Student: The target is an HTH rpiR-type domain-containing protein from Chloroflexota: MFLGDPSLTLPASSQAHAESRRPKEVSMFKERIAQHYARLGRNQKRIADFLTQEYREAAFMNGSAVSQRLDVDPATVTRLAQRLGYAGYPELLREIQELVKQELKAAYG

The starting antibody Fv, numbered sequentially along each chain, is: VH: DVQLQESGPGLVKPSQSLSLTCTVTGYLDDKYNHYNWIRQFPGNKLEWMGYIHYLGITEYNPSLKSRISITRDTSKNQFFLQLNSVTTEDTATYYCAIDYYNTDYWGQGTLVTVSA VL: DIVLTQSPTIMSVSPGEKVTLTCSASSSVDTDDLYWYQQKPGSSPKVWIYSASKLLSGVPARFSGSGSGTSYSLTISSMEAEDAASYFCLQDEYAPPTFGGGTKLELK

Co-folded model of the target and the binder:
């Protein structure tokens, strides 16, 4: 199973009715970030920007790796996830990973 | 090394608009930056006015929201403040600033006096 | 808006004395989102302490920051002439970011 993005192997398959099925319920973290962005602190915004722009890279990164990459306190990564409505970063990460998995499925079937 | 310089008229009449330019020179990684305007009143009180995000999203201080506009020209490495319907209470030194990691870069400031 | 209150407005201190500046918040602020700025006359403010207690590179070790919740302080262990400046706290946890009113620190 590839852990990367959506454009990878496995035979592509078309959806029977694409208009009635949308992936937005599965990939909610970007929507939550958009809804909360104005109320995030400075470092939380930096983390949120990274997660939305580089989610394929972030899918391989625990909270410590994110904190080191962005030079932020590990606690800030946790508090961002909680402010977005997750229990902590591991739950947010799982949702990021699910988006990547869905993209791989859409690309290869 | 990054440098910021504010420019624009130093005197504005009441009810008119205040327009300032921040010119950025030097290299700064452009991703994830917030391009801010902050003002400092006589008596030294500082007020964050708003920013434009590197992707063009803006956030404004609610106290100014009906009067303020911040825009950016990435091709000229500039960003702009417009404050409408000014009064003498808008007299202040205006700073532009860019957030960067755990610090920020500020211009030297420009005094704008609102007077009849 | 979160109101940050700094007092006194002006403080005069002799060389070598310990200085403590305070910043009180109207509601709790996360330490990660509490900054201190130094501003000298004729210059723009610059970050001095970030995350409540972490010194920016180049800040003398005689400076320290502490606090949590609604109460924060900046301490200079031994006043030097170059430390005379205005000091502002800033919270950036809740929009809009807000500054304290500042304390002007003067050398006696």
């Amino acid at each position: 199973m590839f852990l990367g993005d959506p454009s990878l192997t496995l035979p592509a398959s078309s959806q029977a009715h694409a208009e009635s099925r949308r992936p937005k319920e599965v990939s909610m973290f970007k929507e939550r970030i958009a809804q909360h962005y104005a109320r995030l602190g400075r470092n939380q915004k930096r983390i949120a920007d990274f997660l939305t722009q580089e989610y394929r890279e972030a899918a391989f990164m625990n909270g410590s790796a994110v904190s080191q990459r962005l030079d932020v306190d590990p606690a800030t990564v946790t508090r961002l996830a909680q402010r977005l409505g997750y229990a902590g970063y591991p739950e947010l990460l799982r949702e990021i990973q699910e988006l990547v998995k869905q993209e791989l499925k859409a690309a290869y079937g | 090394d990054v440098q910021l310089q504010e420019s624009g008229p130093g005197l504005v009449k009441p009810s008119q608009s205040l327009s300032l330019t921040c010119t950025v020179t030097g290299y700064l990684d452009d991703k994830y930056n917030h391009y801010n305007w902050i003002r400092q009143f006589p008596g030294n009180k500082l007020e964050w006015m708003g920013y434009i995000h590197y992707l063009g999203i803006t956030e404004y201080n609610p106290s100014l929201k009906s009067r303020i506009s911040i825009t950016r020209d990435t091709s000229k490495n500039q960003f702009f403040l417009q404050l409408n319907s000014v009064t003498t209470e808008d007299t202040a030194t205006y700073y532009c600033a860019i957030d960067y990691y755990n610090t920020d870069y500020w211009g030297q400031g420009t005094l704008v006096t609102v007077s009849a | 808006d979160i109101v940050l209150t700094q007092s006194p407005t002006i403080m005069s201190v002799s060389p070598g004395e310990k200085v403590t500046l305070t910043c009180s918040a109207s509601s709790s602020v996360d330490t990660d989102d509490l900054y201190w700025y130094q501003q000298k006359p004729g210059s723009s403010p610059k970050v001095w302490i970030y995350s409540a207690s972490k010194l920016l590179s180049g800040v003398p070790a005689r400076f320290s920051g502490s606090g949590s919740g609604t109460s924060y302080s900046l301490t200079i262990s031994s006043m030097e002439a170059e430390d005379a400046a205005s000091y502002f706290c800033l919270q950036d946890e809740y929009a809009p970011p807000t500054f304290g009113g500042g304390t002007k620190l003067e050398l006696k």

Tutor: All structures and binding effects here are computed rather than measured, and may be mistaken.

Student: The first trial is heavy-chain Glu59Gln, in CDR-H2. The glutamate rests against target Ala38 and forms a salt bridge with target Lys45. Is it an upgrade?

Tutor: Yes, a predicted upgrade, and it becomes the parent sequence. Gln59 hydrogen-bonds to Lys45 and to the backbone of Ala38. An amide can donate as well as accept hydrogen bonds, which may suit this spot better than a charge.

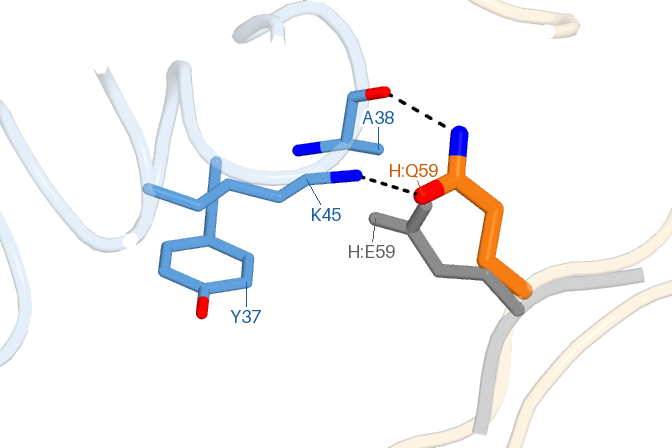
Heavy-chain Glu59Gln beside target Tyr37, Ala38 and Lys45, with the old side chain gray, the new one orange and the target blue. These views use one predicted model apiece and draw its polar contacts as dashes; the discussion ignores those that don't recur across predictions.

Student: Next come heavy-chain Tyr32Gly and Tyr51Trp with light-chain Asp32Thr. On the target, Tyr32 contacts Asp49, Gln53 and Glu54, Tyr51 hydrogen-bonds to Lys45, and Asp32 hydrogen-bonds to Asn43, Thr76 and the Asp73 backbone. Does complementarity improve?

Tutor: No, predicted binding worsens greatly, and no reliable binding arrangement emerges. Several polar contacts are disturbed at once, so no single mutation can be blamed.

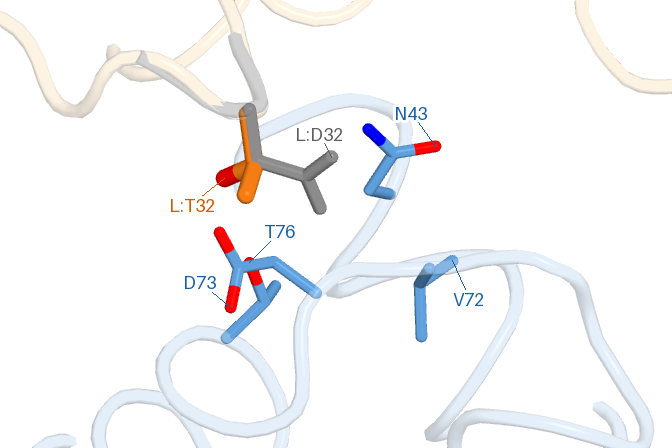
Light-chain Asp32Thr, laid onto the earlier pose, with target Asn43, Val72, Asp73 and Thr76.

Student: The backbone of heavy-chain Thr103, in CDR-H3, hydrogen-bonds to target Arg42. True or false: Thr103Trp makes a weaker binder.

Tutor: True, it is predicted to be weaker. Trp103 makes no lasting target contact. The bulky ring may keep the loop from presenting its backbone to Arg42.

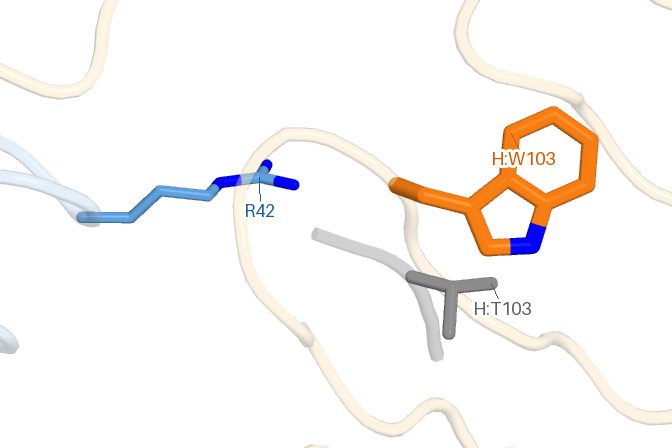
Heavy-chain Thr103Trp with target Arg42.

Student: Heavy-chain Tyr51 lies against target Lys45 and hydrogen-bonds to it. Is Tyr51Arg an upgrade over the parent sequence?

Tutor: No, it's a predicted downgrade. Arg51 puts a positive charge near Lys45, so repulsion probably replaces a useful hydrogen bond.

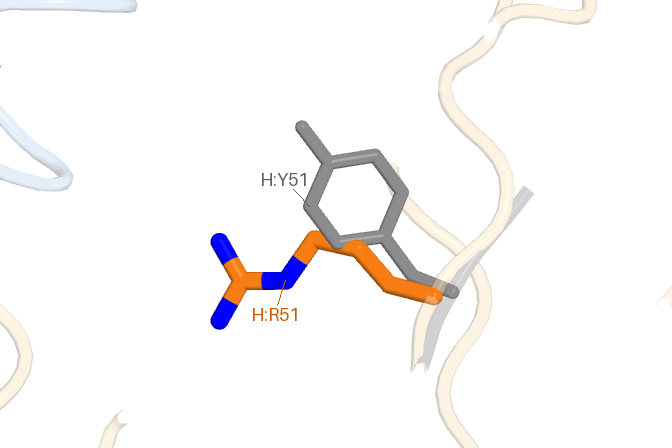
Heavy-chain Tyr51Arg, with the old binder laid onto the new pose and no target residue near enough to draw.

Student: Heavy-chain Asp99 presses against target Arg42 and forms a salt bridge with it. Does Asp99Ala improve the fit?

Tutor: No, predicted binding is essentially unchanged, so the parent sequence stays. Ala99 still touches Arg42, which suggests the salt bridge is dispensable.

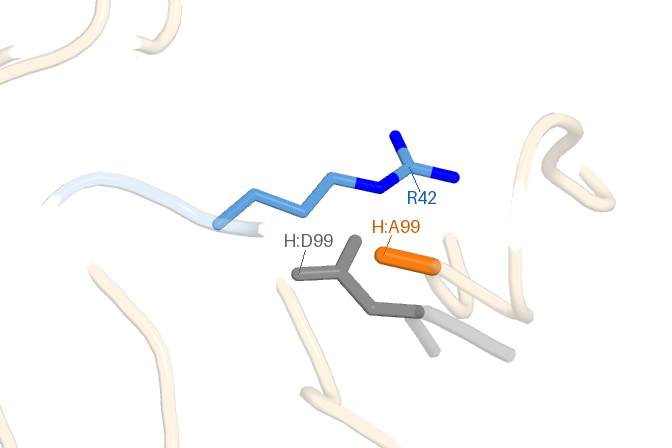
Heavy-chain Asp99Ala with target Arg42.

Student: Heavy-chain Asn102 hydrogen-bonds to both the side chain and backbone of target Asp71. True or false: Asn102Thr weakens binding.

Tutor: True, in the prediction. Thr102 touches Asp71 without those hydrogen bonds. Its shorter, branched side chain probably cannot reach where the amide does.

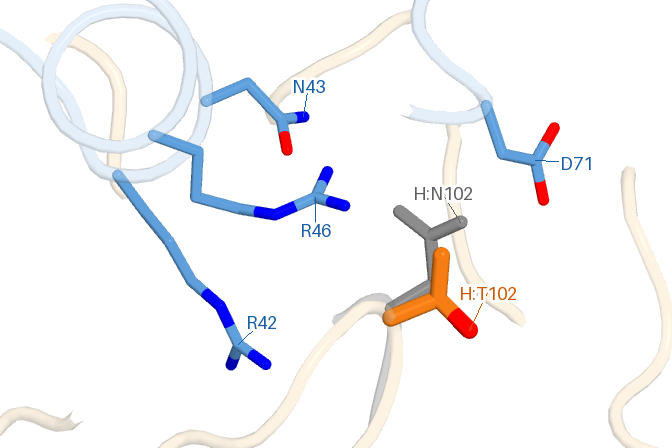
Heavy-chain Asn102Thr with target Arg42, Asn43, Arg46 and Asp71.

Student: Heavy-chain Ile57, in CDR-H2, has no consistent contact with the target. Is Ile57Pro an upgrade?

Tutor: Yes, a predicted upgrade, and it joins Gln59 in the parent sequence. Pro57 makes no consistent contact either, so the contacts offer little explanation. Proline restricts the backbone and might steady the loop.

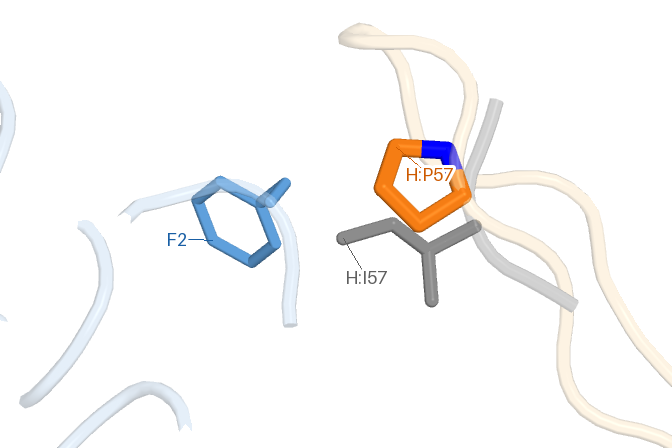
Heavy-chain Ile57Pro with target Phe2.

Student: Light-chain Tyr94, in CDR-L3, only grazes target Arg83. Does Tyr94Ser improve complementarity?

Tutor: No, predicted binding gets much worse. Ser94 settles against target Arg39, while heavy-chain Tyr51 loses its hydrogen bond to target Lys45, and heavy-chain Asn102 and light-chain Asp32 lose theirs to the target backbone. The tyrosine's own faint contact doesn't explain so large a drop.

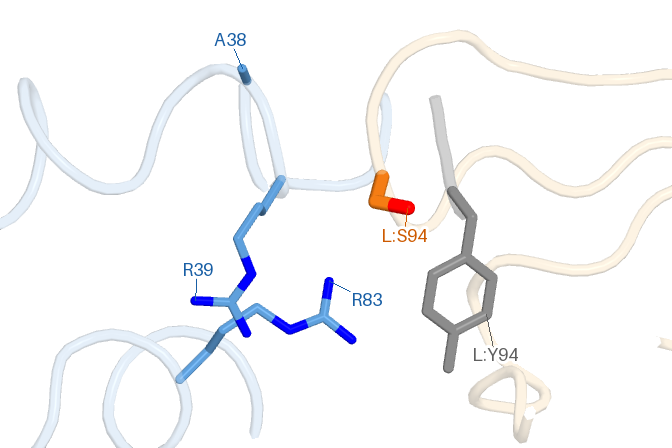
Light-chain Tyr94Ser with target Ala38, Arg39 and Arg83.

Student: Heavy-chain Lys31, in CDR-H1, has no stable target contact in this parent sequence. True or false: Lys31Arg makes a weaker binder.

Tutor: False; predicted binding barely shifts, and the mutation isn't kept. Arg31 forms a salt bridge with target Glu54, but such a pair may gain little if water competes for both charges.

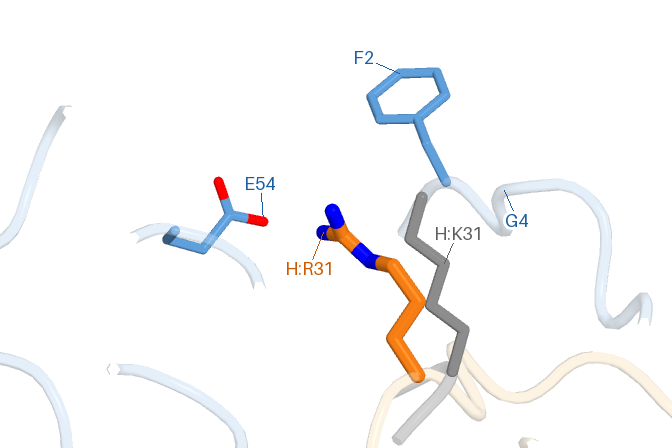
Heavy-chain Lys31Arg, with the old binder laid onto the new pose, beside target Phe2, Gly4 and Glu54.

Student: Now take heavy-chain Asp99Ser and Tyr101Gly with light-chain Asp30Tyr. Asp99 pairs with target Arg42, the Tyr101 backbone hydrogen-bonds to that same arginine, and Asp30 forms a salt bridge with target Arg79. Is the combination an upgrade?

Tutor: Yes, it's a predicted upgrade, and all three enter the parent sequence. Ser99 only brushes Arg42, Gly101 keeps the backbone hydrogen bond, and Tyr30 lies against Arg79. Heavy-chain Asn102 also gains a hydrogen bond to target Arg46. Glycine may let CDR-H3 settle better, and an aromatic ring can pair well with arginine, but the credit can't be divided.

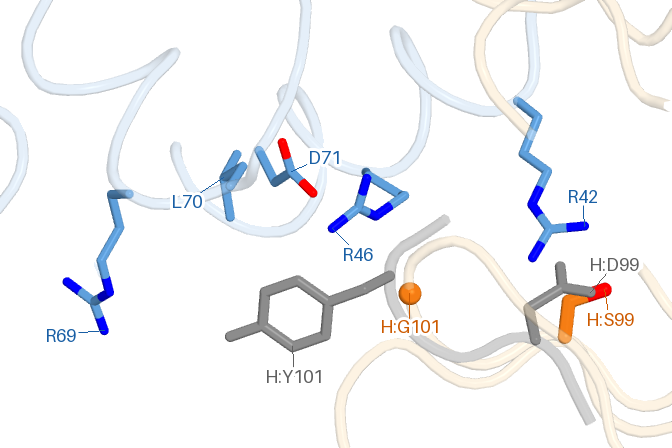
Heavy-chain Tyr101Gly and Asp99Ser with target Arg42, Arg46, Arg69, Leu70 and Asp71.

Student: Heavy-chain Tyr54 lightly touches target Asp49 and Gln53. Does Tyr54Phe improve the fit?

Tutor: No, predicted binding stays about level, and Tyr54 remains. Phe54 sits against both residues, so the hydroxyl seems to matter little.

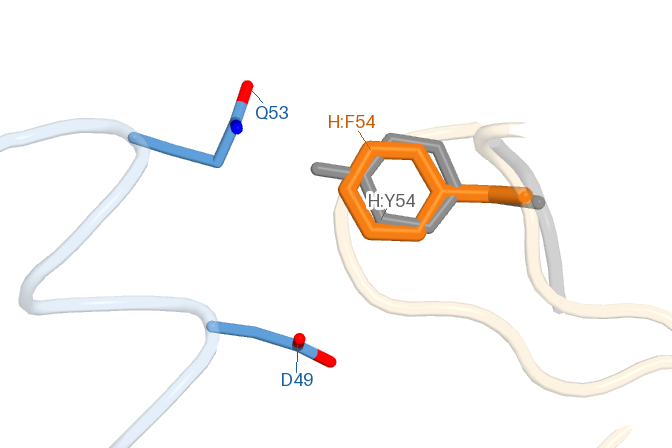
Heavy-chain Tyr54Phe with target Asp49 and Gln53.

Student: Consider light-chain Tyr30Arg, Asp92Asn and Tyr94Val. Tyr30 rests on target Arg79, Asp92 lies against target Arg42 with a hydrogen bond between their backbones, and Tyr94 skims target Arg79 and Arg83. True or false: together they weaken binding.

Tutor: True, the variant is predicted to be weaker. Asn92 keeps the hold on Arg42, Val94 has no regular contact, and Arg30 brings its positive charge up against Arg79. That repulsion is a plausible cause, though the trial doesn't isolate it.

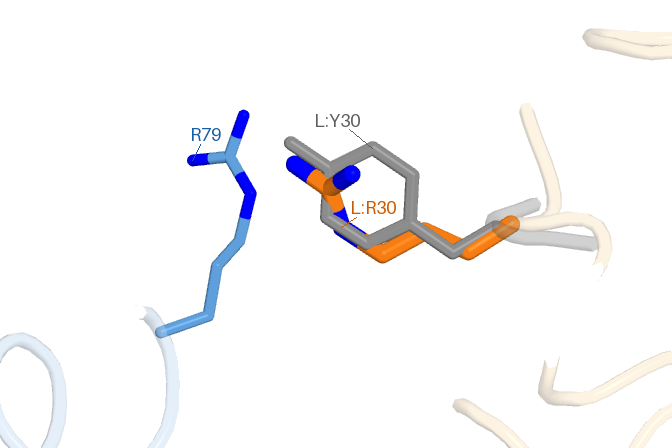
Light-chain Tyr30Arg with target Arg79.

Student: What about heavy-chain Lys31Arg and Tyr32Gly with light-chain Glu93Gly? On the target, Lys31 now touches Gln53 and pairs with Glu54, and Tyr32 covers Asp49, Phe50 and Gln53 while hydrogen-bonding to Glu54. Glu93 has salt bridges to target Arg79 and Arg83 and a backbone hydrogen bond with target Gly41. Is this an upgrade?

Tutor: No, it's a predicted sideways move, and the parent sequence stays. Arg31 keeps the Glu54 salt bridge, while both glycines make only faint contact. New contacts may compensate, as heavy-chain Tyr54 meets target Gln53 and light-chain Asp33 and Tyr35 engage target Arg42. Since Tyr32Gly is tolerated here, the earlier collapse may owe more to heavy-chain Tyr51Trp or light-chain Asp32Thr.

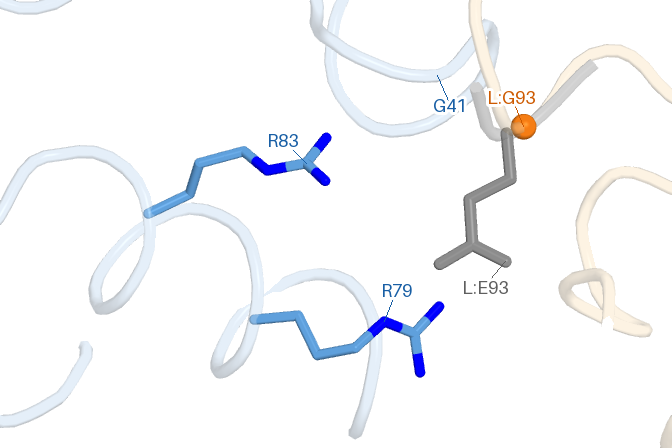
Light-chain Glu93Gly with target Gly41, Arg79 and Arg83.

Student: Light-chain Tyr94Ser comes up again, on the current parent sequence, where Tyr94 skims target Arg79 and Arg83. Does it improve complementarity?

Tutor: No, predicted binding is about the same, and it isn't kept. Ser94 just brushes target Arg39, Gly41 and Arg83. The earlier heavy loss doesn't recur, so the effect seems to depend on the surrounding sequence, which now includes heavy-chain Ser99 and Gly101 and light-chain Tyr30.

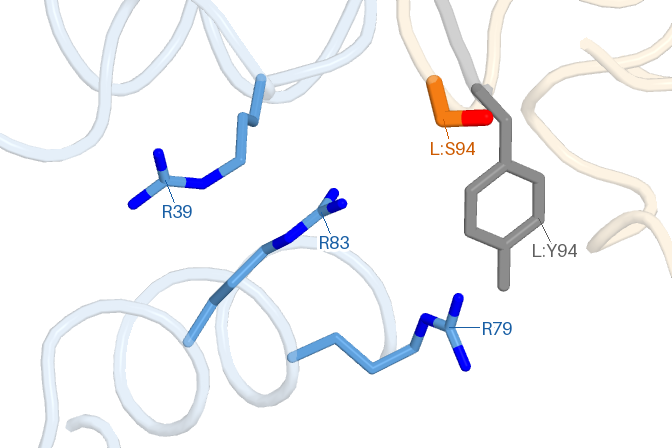
Light-chain Tyr94Ser with target Arg39, Arg79 and Arg83.

Student: Light-chain Asp32, in CDR-L1, hydrogen-bonds to target Asn43, Thr76 and the backbone of Asp73. True or false: Asp32Met makes a weaker binder.

Tutor: True, it is predicted to be far weaker. Met32 merely leans on Asp73, the binder shifts position, and heavy-chain Gly101 loses its hydrogen bond to target Arg42. The short carboxylate probably anchors a polar network that a long, greasy side chain cannot. The other variant lacking this aspartate, which had threonine, also fares very badly.

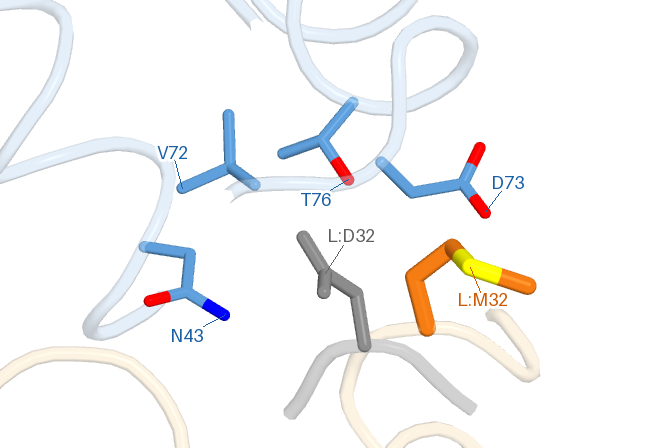
Light-chain Asp32Met with target Asn43, Val72, Asp73 and Thr76.

Student: Which design comes out best overall?

Tutor: The one with heavy-chain Ile57Pro, Glu59Gln, Asp99Ser and Tyr101Gly and light-chain Asp30Tyr. It is predicted to bind far better than the start, with a confidently modelled interface.

Its sequence is: VH: DVQLQESGPGLVKPSQSLSLTCTVTGYLDDKYNHYNWIRQFPGNKLEWMGYIHYLGPTQYNPSLKSRISITRDTSKNQFFLQLNSVTTEDTATYYCAISYGNTDYWGQGTLVTVSA VL: DIVLTQSPTIMSVSPGEKVTLTCSASSSVYTDDLYWYQQKPGSSPKVWIYSASKLLSGVPARFSGSGSGTSYSLTISSMEAEDAASYFCLQDEYAPPTFGGGTKLELK

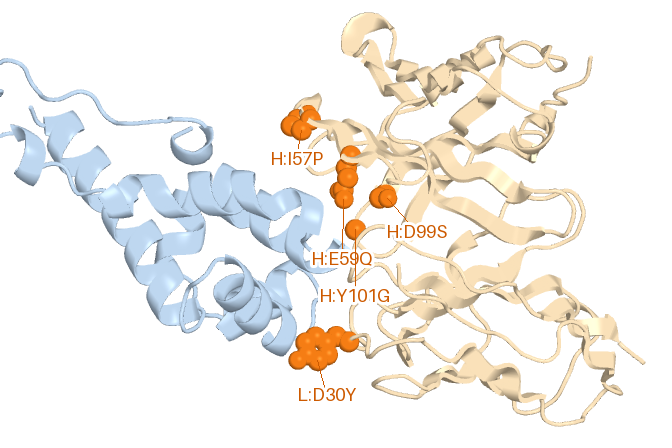
The final complex, with the target pale blue, the binder pale orange and the side chains that differ from the start as orange spheres.

Student: So what does this target want from a binder?

Tutor: The predictions favor well-placed hydrogen bonds over simply adding salt bridges. Target Arg42 is central, held by the backbones of heavy-chain Gly101 and Thr103, by heavy-chain Asp104 and by light-chain Asp92. Beside it, the patch of target Asn43, Asp73 and Thr76 favors aspartate at light-chain 32, and target Asp71 favors asparagine at heavy-chain 102. Target Lys45 is well served by neutral hydrogen-bonding partners, heavy-chain Tyr51 and Gln59. Proline is favored at heavy-chain 57, away from direct contact, and small residues at heavy-chain 99 and 101 do well together with light-chain Tyr30 on target Arg79.

Heavy-chain 31 and 54 accept conservative swaps, while light-chain 94 tolerates serine in only one of the backgrounds tried. The predictions argue against positive charge facing target Lys45 and probably Arg79, against a bulky ring at heavy-chain 103, and against giving up the hydrogen bonds of heavy-chain Asn102 or light-chain Asp32.